# Comparing antibody Fv variants against a Larkinella LytTR regulator

The target was a LytTR family transcriptional regulator from Larkinella. The site comprised several strands and neighbouring loops, where aromatic and aliphatic side chains lay alongside charged ones.

Target sequence: MLIPSSSSSGSVTSDSVLQLYFRGSRQHVFQSSDLVCLQGDGNYTWLHWRDHPSIIMPKTLKQLAGILPAESFARVHRNSIVNCQYVERVERLKTGLGAIHLKNGMVVPISRRRWELIYDLLRNA

Starting Fv: VH: QVQLVQSGAEVKKPGASVKVSCKAFGYTFTDYLMHWVRQAPGQGLEWVGWIFPDDSYTRYAQKFQGRVTMTRDTSISTAYMELSRLRSDDTAVYYCARSTLLFPGIFDSWGQGTMVTVSS VL: DIQMTQSPSSVSASVGDRVTIACQASQYINNYANWYQQRPGKAPQLLIYATSNLQSGVPSRFSGSGSGTDFTLTINSLQPEDFATYYCQQNYKSTFTFGGGTKLEIK

Backbone model:
């Protein structure tokens, strides 16, 4: 189960705090600013972190998208959400499809429908 | 305390199927991923796939897609791996192994292995 | 898939020696490399996870280091029970691949 919460005020506040609950284990607290990429797999979603091994959650990509800071995360493909802070570069392939290169070495496809929106977001980041 | 106990050795002919079982003890079976990993004689380790026993969510290595089926019976805390259309190069020891959802792919407990021999 | 390449494939050493085993990933895996020990006729056992964390019950003579694509397992002051095959493995993305193994033999 993933429960977002805000950081307290200060000079620059980080994004929401994500609590992950696993049956039979302790709660684990994560910062959304450490989440690099989400990739859906049916009713499950992979969470790819900067400094933690990938986690498999029994939540859909849509469910997780609803609790992420919208200004920092972009849905780039029907099965992928990226944290804009971790985008290294965006590539237009010869096929006309797009690809996002993330700072952790991952490469994520961009759907044609989302290309213009993602390009605009990344220019403003 | 955590223990994974597998079914006994199997000898099969090419084209047949084999179903290996793995019974879990000492933990809540439905809270952990169950993986299968194989090792051909004198060779290294190869991940086959996993099942999450809670809802039967499976993921298979691409090499085995279409030939492997993983199932479980939560009433007896037992996972199964069935491999169909067997070939001689499927001869291997098949291990079950456990991981958490938090650290998938870190195999913290292993079964003793089941030798499957495929020969004509 | 991410390929893991181990070197050497075998090494001969004496009790008391220091041994280093290398593992190279075909692409960046941050620090998500794990090490397993397999004694002859036995199942593998987790030794080190996430590059450098010793699994409970593992002696302190075992250590791991590395990042990115290059990882190392070091065994200080070899003991008779350490003669086994060692495998590195990655769990960085949604696949889990093993190195080819390094057999550590008594000299």

All structures and binding effects described here were computed, and none was measured at the bench. Binder residues carry H: for the heavy chain or L: for the light chain, while target residues have no prefix. Numbering is sequential along each chain and follows no antibody scheme. Each variant was made from, and compared with, the best design up to that point, called the reference.

## 1. Y to I at position H:57

In CDR-H2, H:Y57 hydrogen-bonded to D41 and lay against D41, Y44 and I56. With isoleucine there, predicted binding was much weaker. No reliable pose emerged, so the new contacts were unknown. Isoleucine has neither a ring nor a hydroxyl, and probably could not serve this partly aromatic, partly acidic patch.

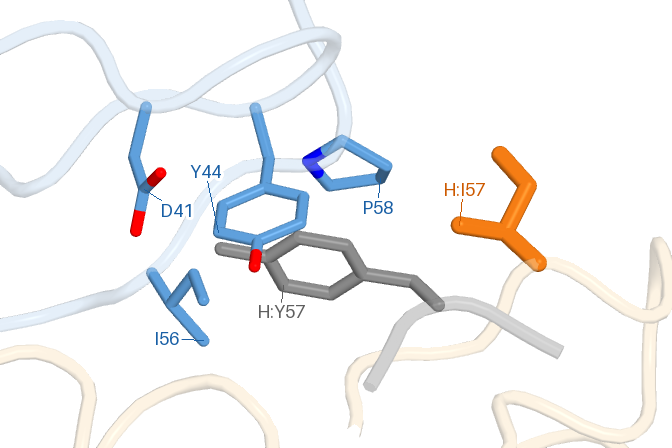
Y to I at position H:57, with the old side chain in gray, the new one in orange, and target residues D41, Y44, I56 and P58 in blue. Only one of the repeated predictions is pictured each time, with dashes for its possible hydrogen bonds; a bond that most other predictions lack is treated as absent in the text.

## 2. L to A at position H:101

H:L101 in CDR-H3 touched F22 and I56, and its backbone hydrogen-bonded to the backbone of I56. Predicted affinity decreased with alanine. The complex could not be modelled with confidence, but a lone methyl group was likely too small to cover both hydrophobic residues.

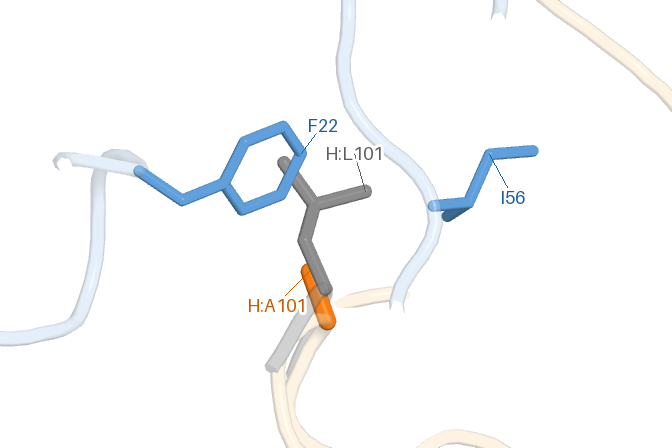
L to A at position H:101, beside target residues F22 and I56.

## 3. L to I at position H:102 and F to Y at position H:103

Further along CDR-H3, H:L102 sat among F22, H28, F30, H52 and I55, while H:F103 rested on H52 and P53. The pair of mutations was predicted to be beneficial, and this variant became the reference.

H:I102 met the same five residues, and H:Y103 kept the ring contacts while adding a hydrogen bond to H52. Either that bond or a better fit of the beta-branched isoleucine could have helped, and this comparison alone could not separate them.

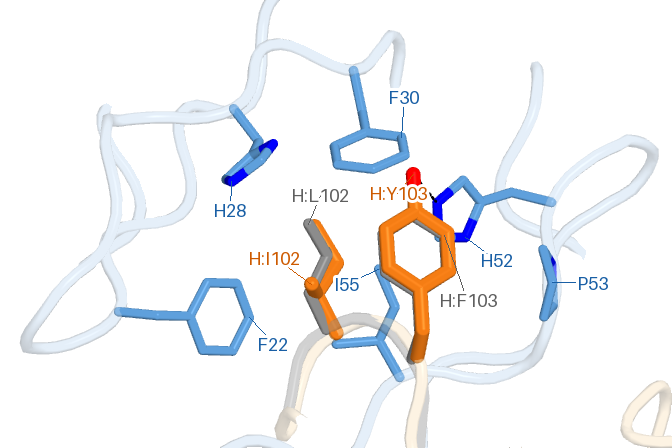
L to I at position H:102 and F to Y at position H:103, with target residues F22, H28, F30, H52, P53 and I55.

## 4. N to S at position L:30

L:N30 in CDR-L1 had hydrogen-bonded to the R50 backbone in the starting model, but in the reference it only grazed R50 and D51. Predicted affinity was lower with serine, which retained just a faint contact with D51. The shorter side chain may have put R50 out of reach, although such marginal contacts explained little.

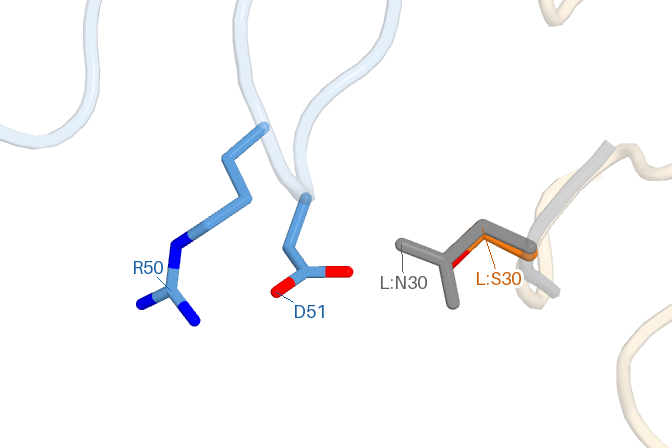
N to S at position L:30, near target residues R50 and D51.

## 5. L to W at position H:101 and Y to S at position L:32

H:L101 contacted F22 and I56 and paired with the I56 backbone. L:Y32 in CDR-L1 lay along D51, H52 and P53, hydrogen-bonding to the backbone of the first two. Together, the mutations gave weaker predicted binding.

H:W101 touched F22, Y44 and I56 but lacked the backbone bond, and L:S32 only brushed P53 and S54. Elsewhere, H:D31 gained contact with G24, while H:F52 lost its packing with Y44 and H:Y57 its packing with D41. Crowding by tryptophan, removal of the tyrosine, or both could have been responsible.

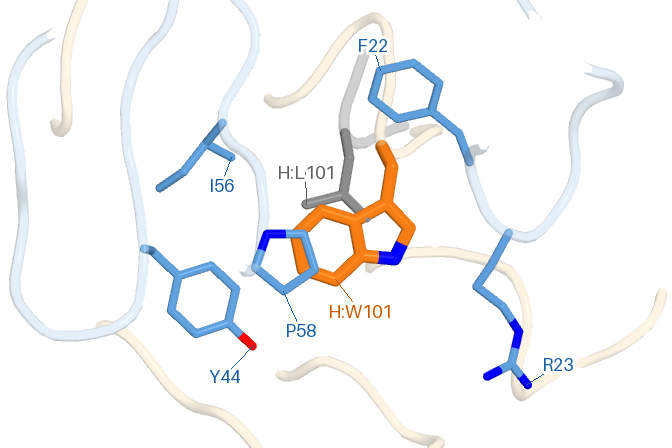
L to W at position H:101, with target residues F22, R23, Y44, I56 and P58.

## 6. R to G at position H:59

H:R59 in CDR-H2 formed a salt bridge with D41 and leaned on W46. The mutation was predicted to be deleterious. Glycine made no consistent target contact, and H:W50 also came away from I56. Arginine probably suited this spot because it offered both a charge for the aspartate and a long side chain to lay against the tryptophan.

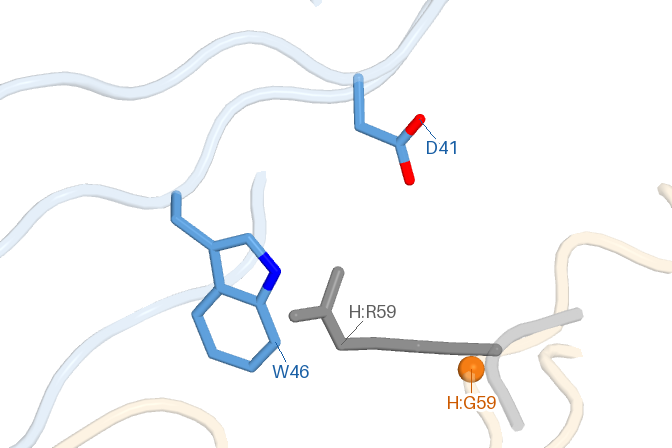
R to G at position H:59, beside target residues D41 and W46.

## 7. L to W at position H:33

H:L33 in CDR-H1 made only glancing contact with I56. With tryptophan, predicted affinity decreased sharply.

The larger ring did settle against I56, and H:D54 gained packing with R23. However, the H:D31 salt bridge to R23, the H:F52 contact with Y44 and the H:L101 backbone bond to I56 all disappeared. The added bulk seemingly gained a local contact by displacing more useful neighbours.

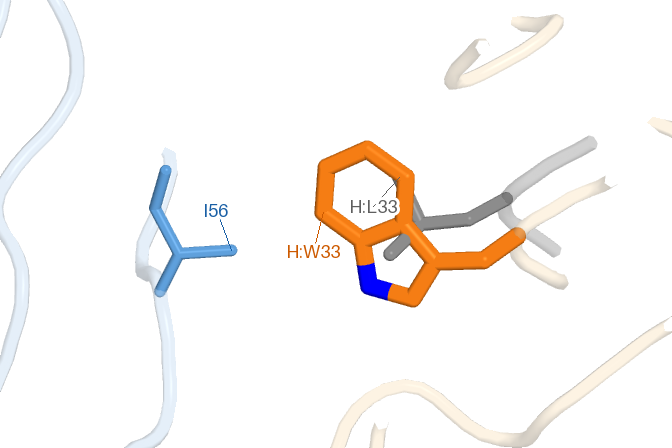
L to W at position H:33, next to target residue I56.

## 8. Y to S at position H:103

H:Y103 hydrogen-bonded to H52 and covered H52 and P53. Predicted binding was essentially unchanged with serine, and the reference kept its tyrosine. Serine scarcely reached H52 and S54, which suggested that the ring and its hydrogen bond contributed little. By inference, H:I102 was the likelier source of the gain in variant 3.

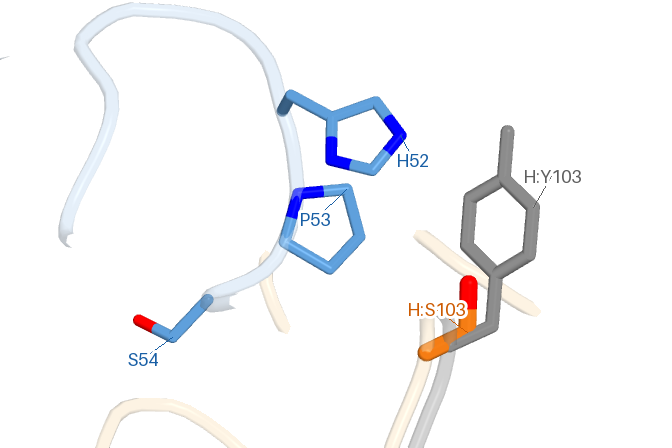
Y to S at position H:103, with target residues H52, P53 and S54.

## 9. Y to F at position H:57 and I to Q at position H:102

H:Y57 touched D41, Y44 and I56 and hydrogen-bonded to D41, while H:I102 occupied the cluster of F22, H28, F30, H52 and I55. Predicted affinity was far lower for the double mutant.

H:F57 stayed against D41 and Y44 but lost the hydrogen bond and the I56 contact. H:Q102 hydrogen-bonded to H28 but packed only against F22 and I55. H:W50 also left W46, while H:D31 gained a bond to the G24 backbone. Deleting the hydroxyl and placing an amide in a largely hydrophobic cluster were both plausible costs, but neither was isolated.

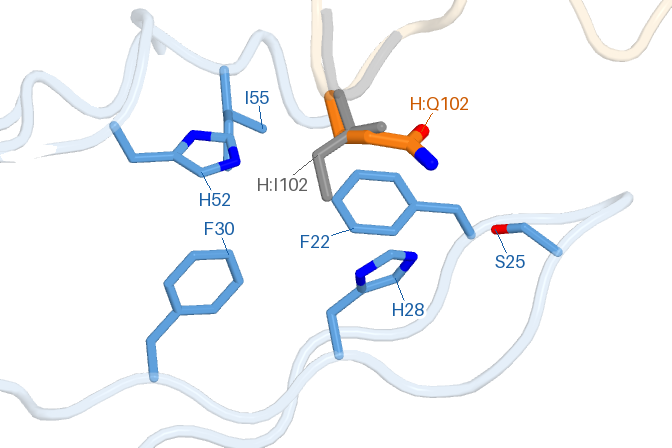
I to Q at position H:102, among target residues F22, S25, H28, F30, H52 and I55.

## 10. Y to L at position H:57

This mutation replaced only the tyrosine that bonded to D41 and lay on Y44 and I56. It was predicted to be strongly deleterious, and no dependable pose was obtained. Leucine and isoleucine had now fared alike, suggesting that hydrophobicity alone could not replace tyrosine's flat shape, reach and hydrogen bonding.

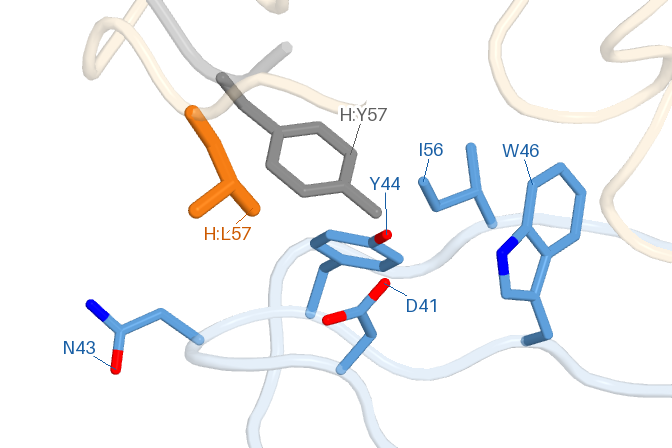
Y to L at position H:57, with target residues D41, N43, Y44, W46 and I56.

## 11. L to F at position H:33

Phenylalanine took the place of the CDR-H1 leucine that skimmed I56. Predicted binding was weaker, though the drop was smaller than with tryptophan.

H:F33 pressed against I56, but H:L101 lost its own packing there. The H:D31 salt bridge to R23 and the packing of H:Y57 against D41 also went. Both aromatic replacements thus appeared to crowd a space that accommodated leucine.

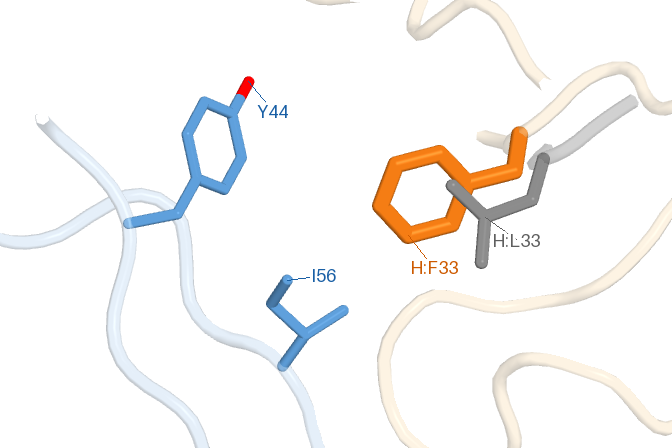
L to F at position H:33, near target residues Y44 and I56.

## 12. I to L at position H:102

H:I102, in contact with F22, H28, F30, H52 and I55, was returned to leucine while H:Y103 stayed in place. Predicted affinity decreased. Leucine kept four of those partners but missed F30. Because the two side chains are isomers, the difference probably lay in their branching, and it supported a role for isoleucine in variant 3.

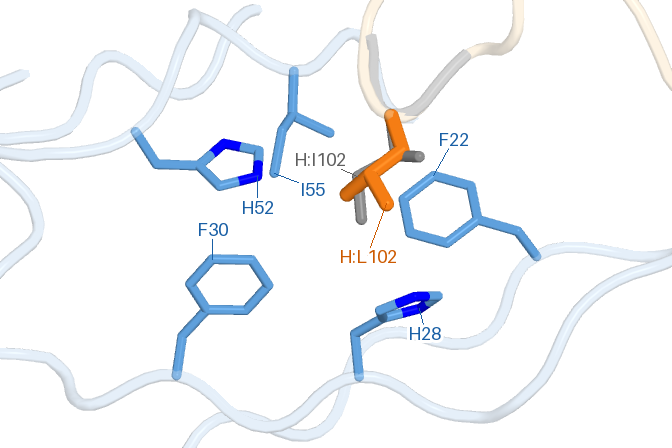
I to L at position H:102, among target residues F22, H28, F30, H52 and I55.

## 13. S to T at position L:94

L:S94 in CDR-L3 rested against W46. With threonine, predicted binding was stronger, and the mutation was carried into the new reference. W46 remained the only partner, so the contacts gave no clear explanation. Threonine's extra methyl group may have fitted the indole ring more snugly or steadied the loop.

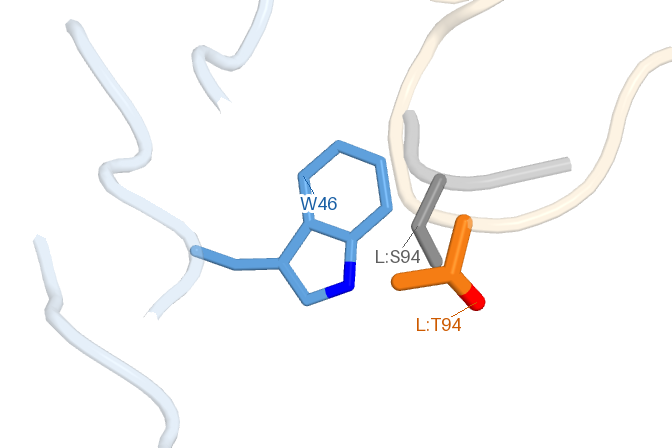
S to T at position L:94, beside target residue W46.

## 14. Y to K at position L:92

L:Y92 in CDR-L3 made two hydrogen bonds, one from its own backbone to S54 and one to the backbone of N104. Lysine gave a much lower predicted affinity.

L:K92 made neither bond and hardly met S54. In the heavy chain, H:W50 and H:P104 lost their packing with I56, and H:L101 lost its backbone bond. Such widespread losses suggested that the tyrosine helped seat the whole Fv.

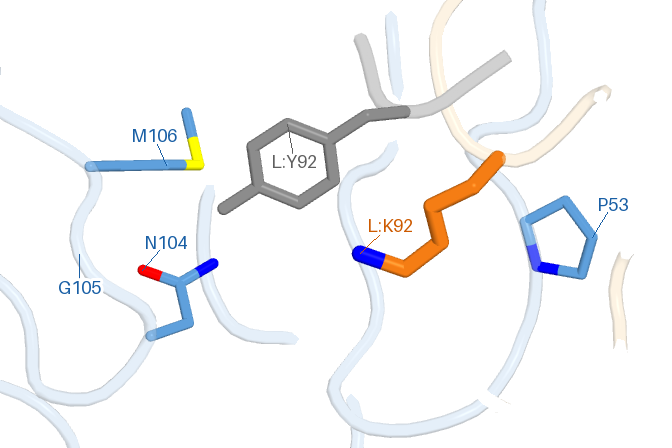
Y to K at position L:92, with target residues P53, N104, G105 and M106.

## 15. W to L at position H:50 and K to M at position L:93

H:W50 in CDR-H2 touched W46 and I56, and L:K93 in CDR-L3 lay against H48 and M106. The combination was predicted to be neutral and was not carried forward.

H:L50 only grazed W46, whereas L:M93 kept both partners, consistent with contacts that needed side-chain length more than charge. H:Y57 gained a hydrogen bond to W46, and L:Y92 gained packing with N104. Either the tryptophan was dispensable or the other changes offset its loss.

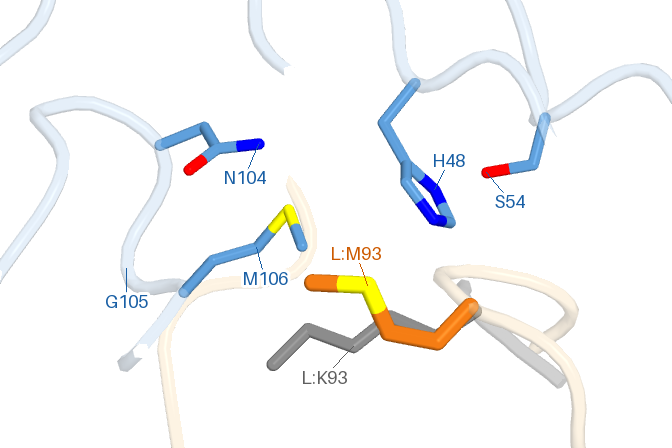
K to M at position L:93, with target residues H48, S54, N104, G105 and M106.

## 16. N to H at position L:91

L:N91 in CDR-L3 sat at the very edge of contact with P53. Predicted affinity increased with histidine, making this variant the reference. L:H91 packed against the proline. Aromatic rings often pair well with proline, and the imidazole likely filled a small gap left by asparagine.

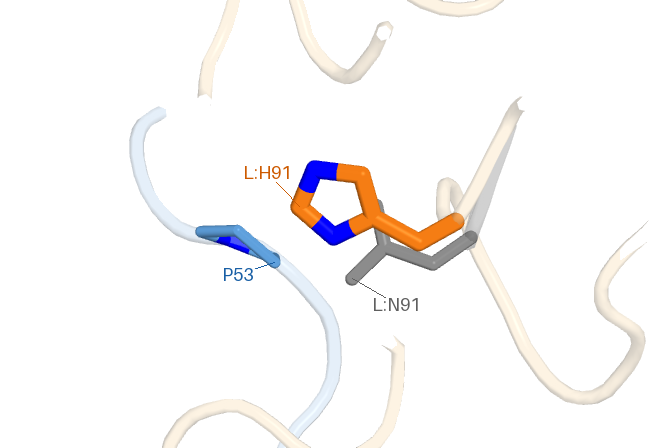
N to H at position L:91, next to target residue P53.

## 17. I to L at position H:102

This mutation was repeated with L:H91 and L:T94 present, where H:I102 touched F22, H28, F30 and I55. Predicted binding was again weaker. Leucine picked up H52 but lost F30, as it had in variant 12, strengthening the inference that isoleucine's shape fitted this cluster better.

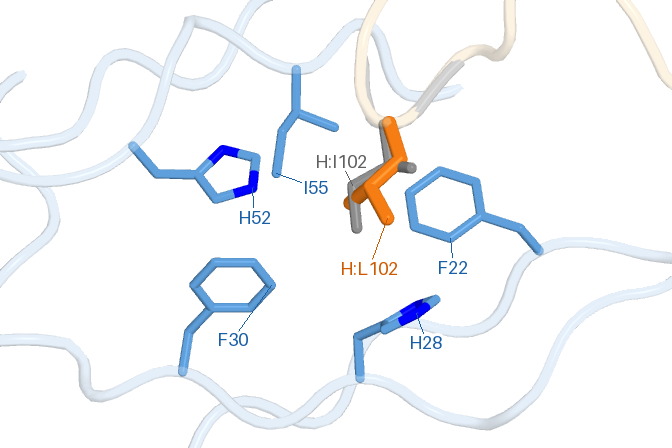
I to L at position H:102, with target residues F22, H28, F30, H52 and I55.

## The best design

Variant 16 was the best overall, with much stronger predicted binding than the start and a confidently modelled interface. It carried L to I at position H:102, F to Y at position H:103, N to H at position L:91 and S to T at position L:94.

Final Fv: VH: QVQLVQSGAEVKKPGASVKVSCKAFGYTFTDYLMHWVRQAPGQGLEWVGWIFPDDSYTRYAQKFQGRVTMTRDTSISTAYMELSRLRSDDTAVYYCARSTLIYPGIFDSWGQGTMVTVSS VL: DIQMTQSPSSVSASVGDRVTIACQASQYINNYANWYQQRPGKAPQLLIYATSNLQSGVPSRFSGSGSGTDFTLTINSLQPEDFATYYCQQHYKTTFTFGGGTKLEIK

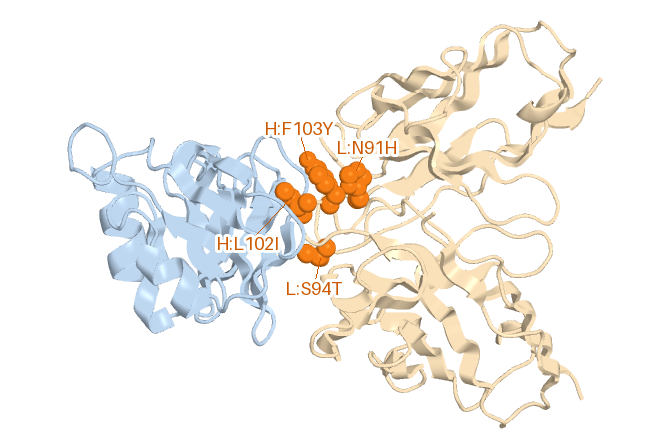
The final complex, with the target in pale blue, the binder in pale orange and the side chains that differ from the start as orange spheres.

## What this target wants from a binder

In CDR-H3, the predictions favored medium-sized hydrophobic side chains: leucine at H:101 against F22 and I56, with its backbone bond intact, and isoleucine at H:102 reaching F30. Around D41, they favored tyrosine at H:57 and arginine at H:59, each combining a polar bond with packing.

In the light chain, they favored tyrosine at L:92 linking S54 and N104, histidine at L:91 against P53, threonine at L:94 against W46, and asparagine over serine at L:30. L:Y32 looked worth keeping, although it was never mutated alone. There was more freedom at H:103, and at H:50 and L:93 when changed together.

The predictions argued against aliphatic residues at H:57, lysine at L:92, truncation at H:59 or H:101, and aromatic bulk at H:33. Modest changes in shape that preserved the surrounding contacts fared best, whereas large rings that gained a contact at their neighbours' expense lowered predicted affinity.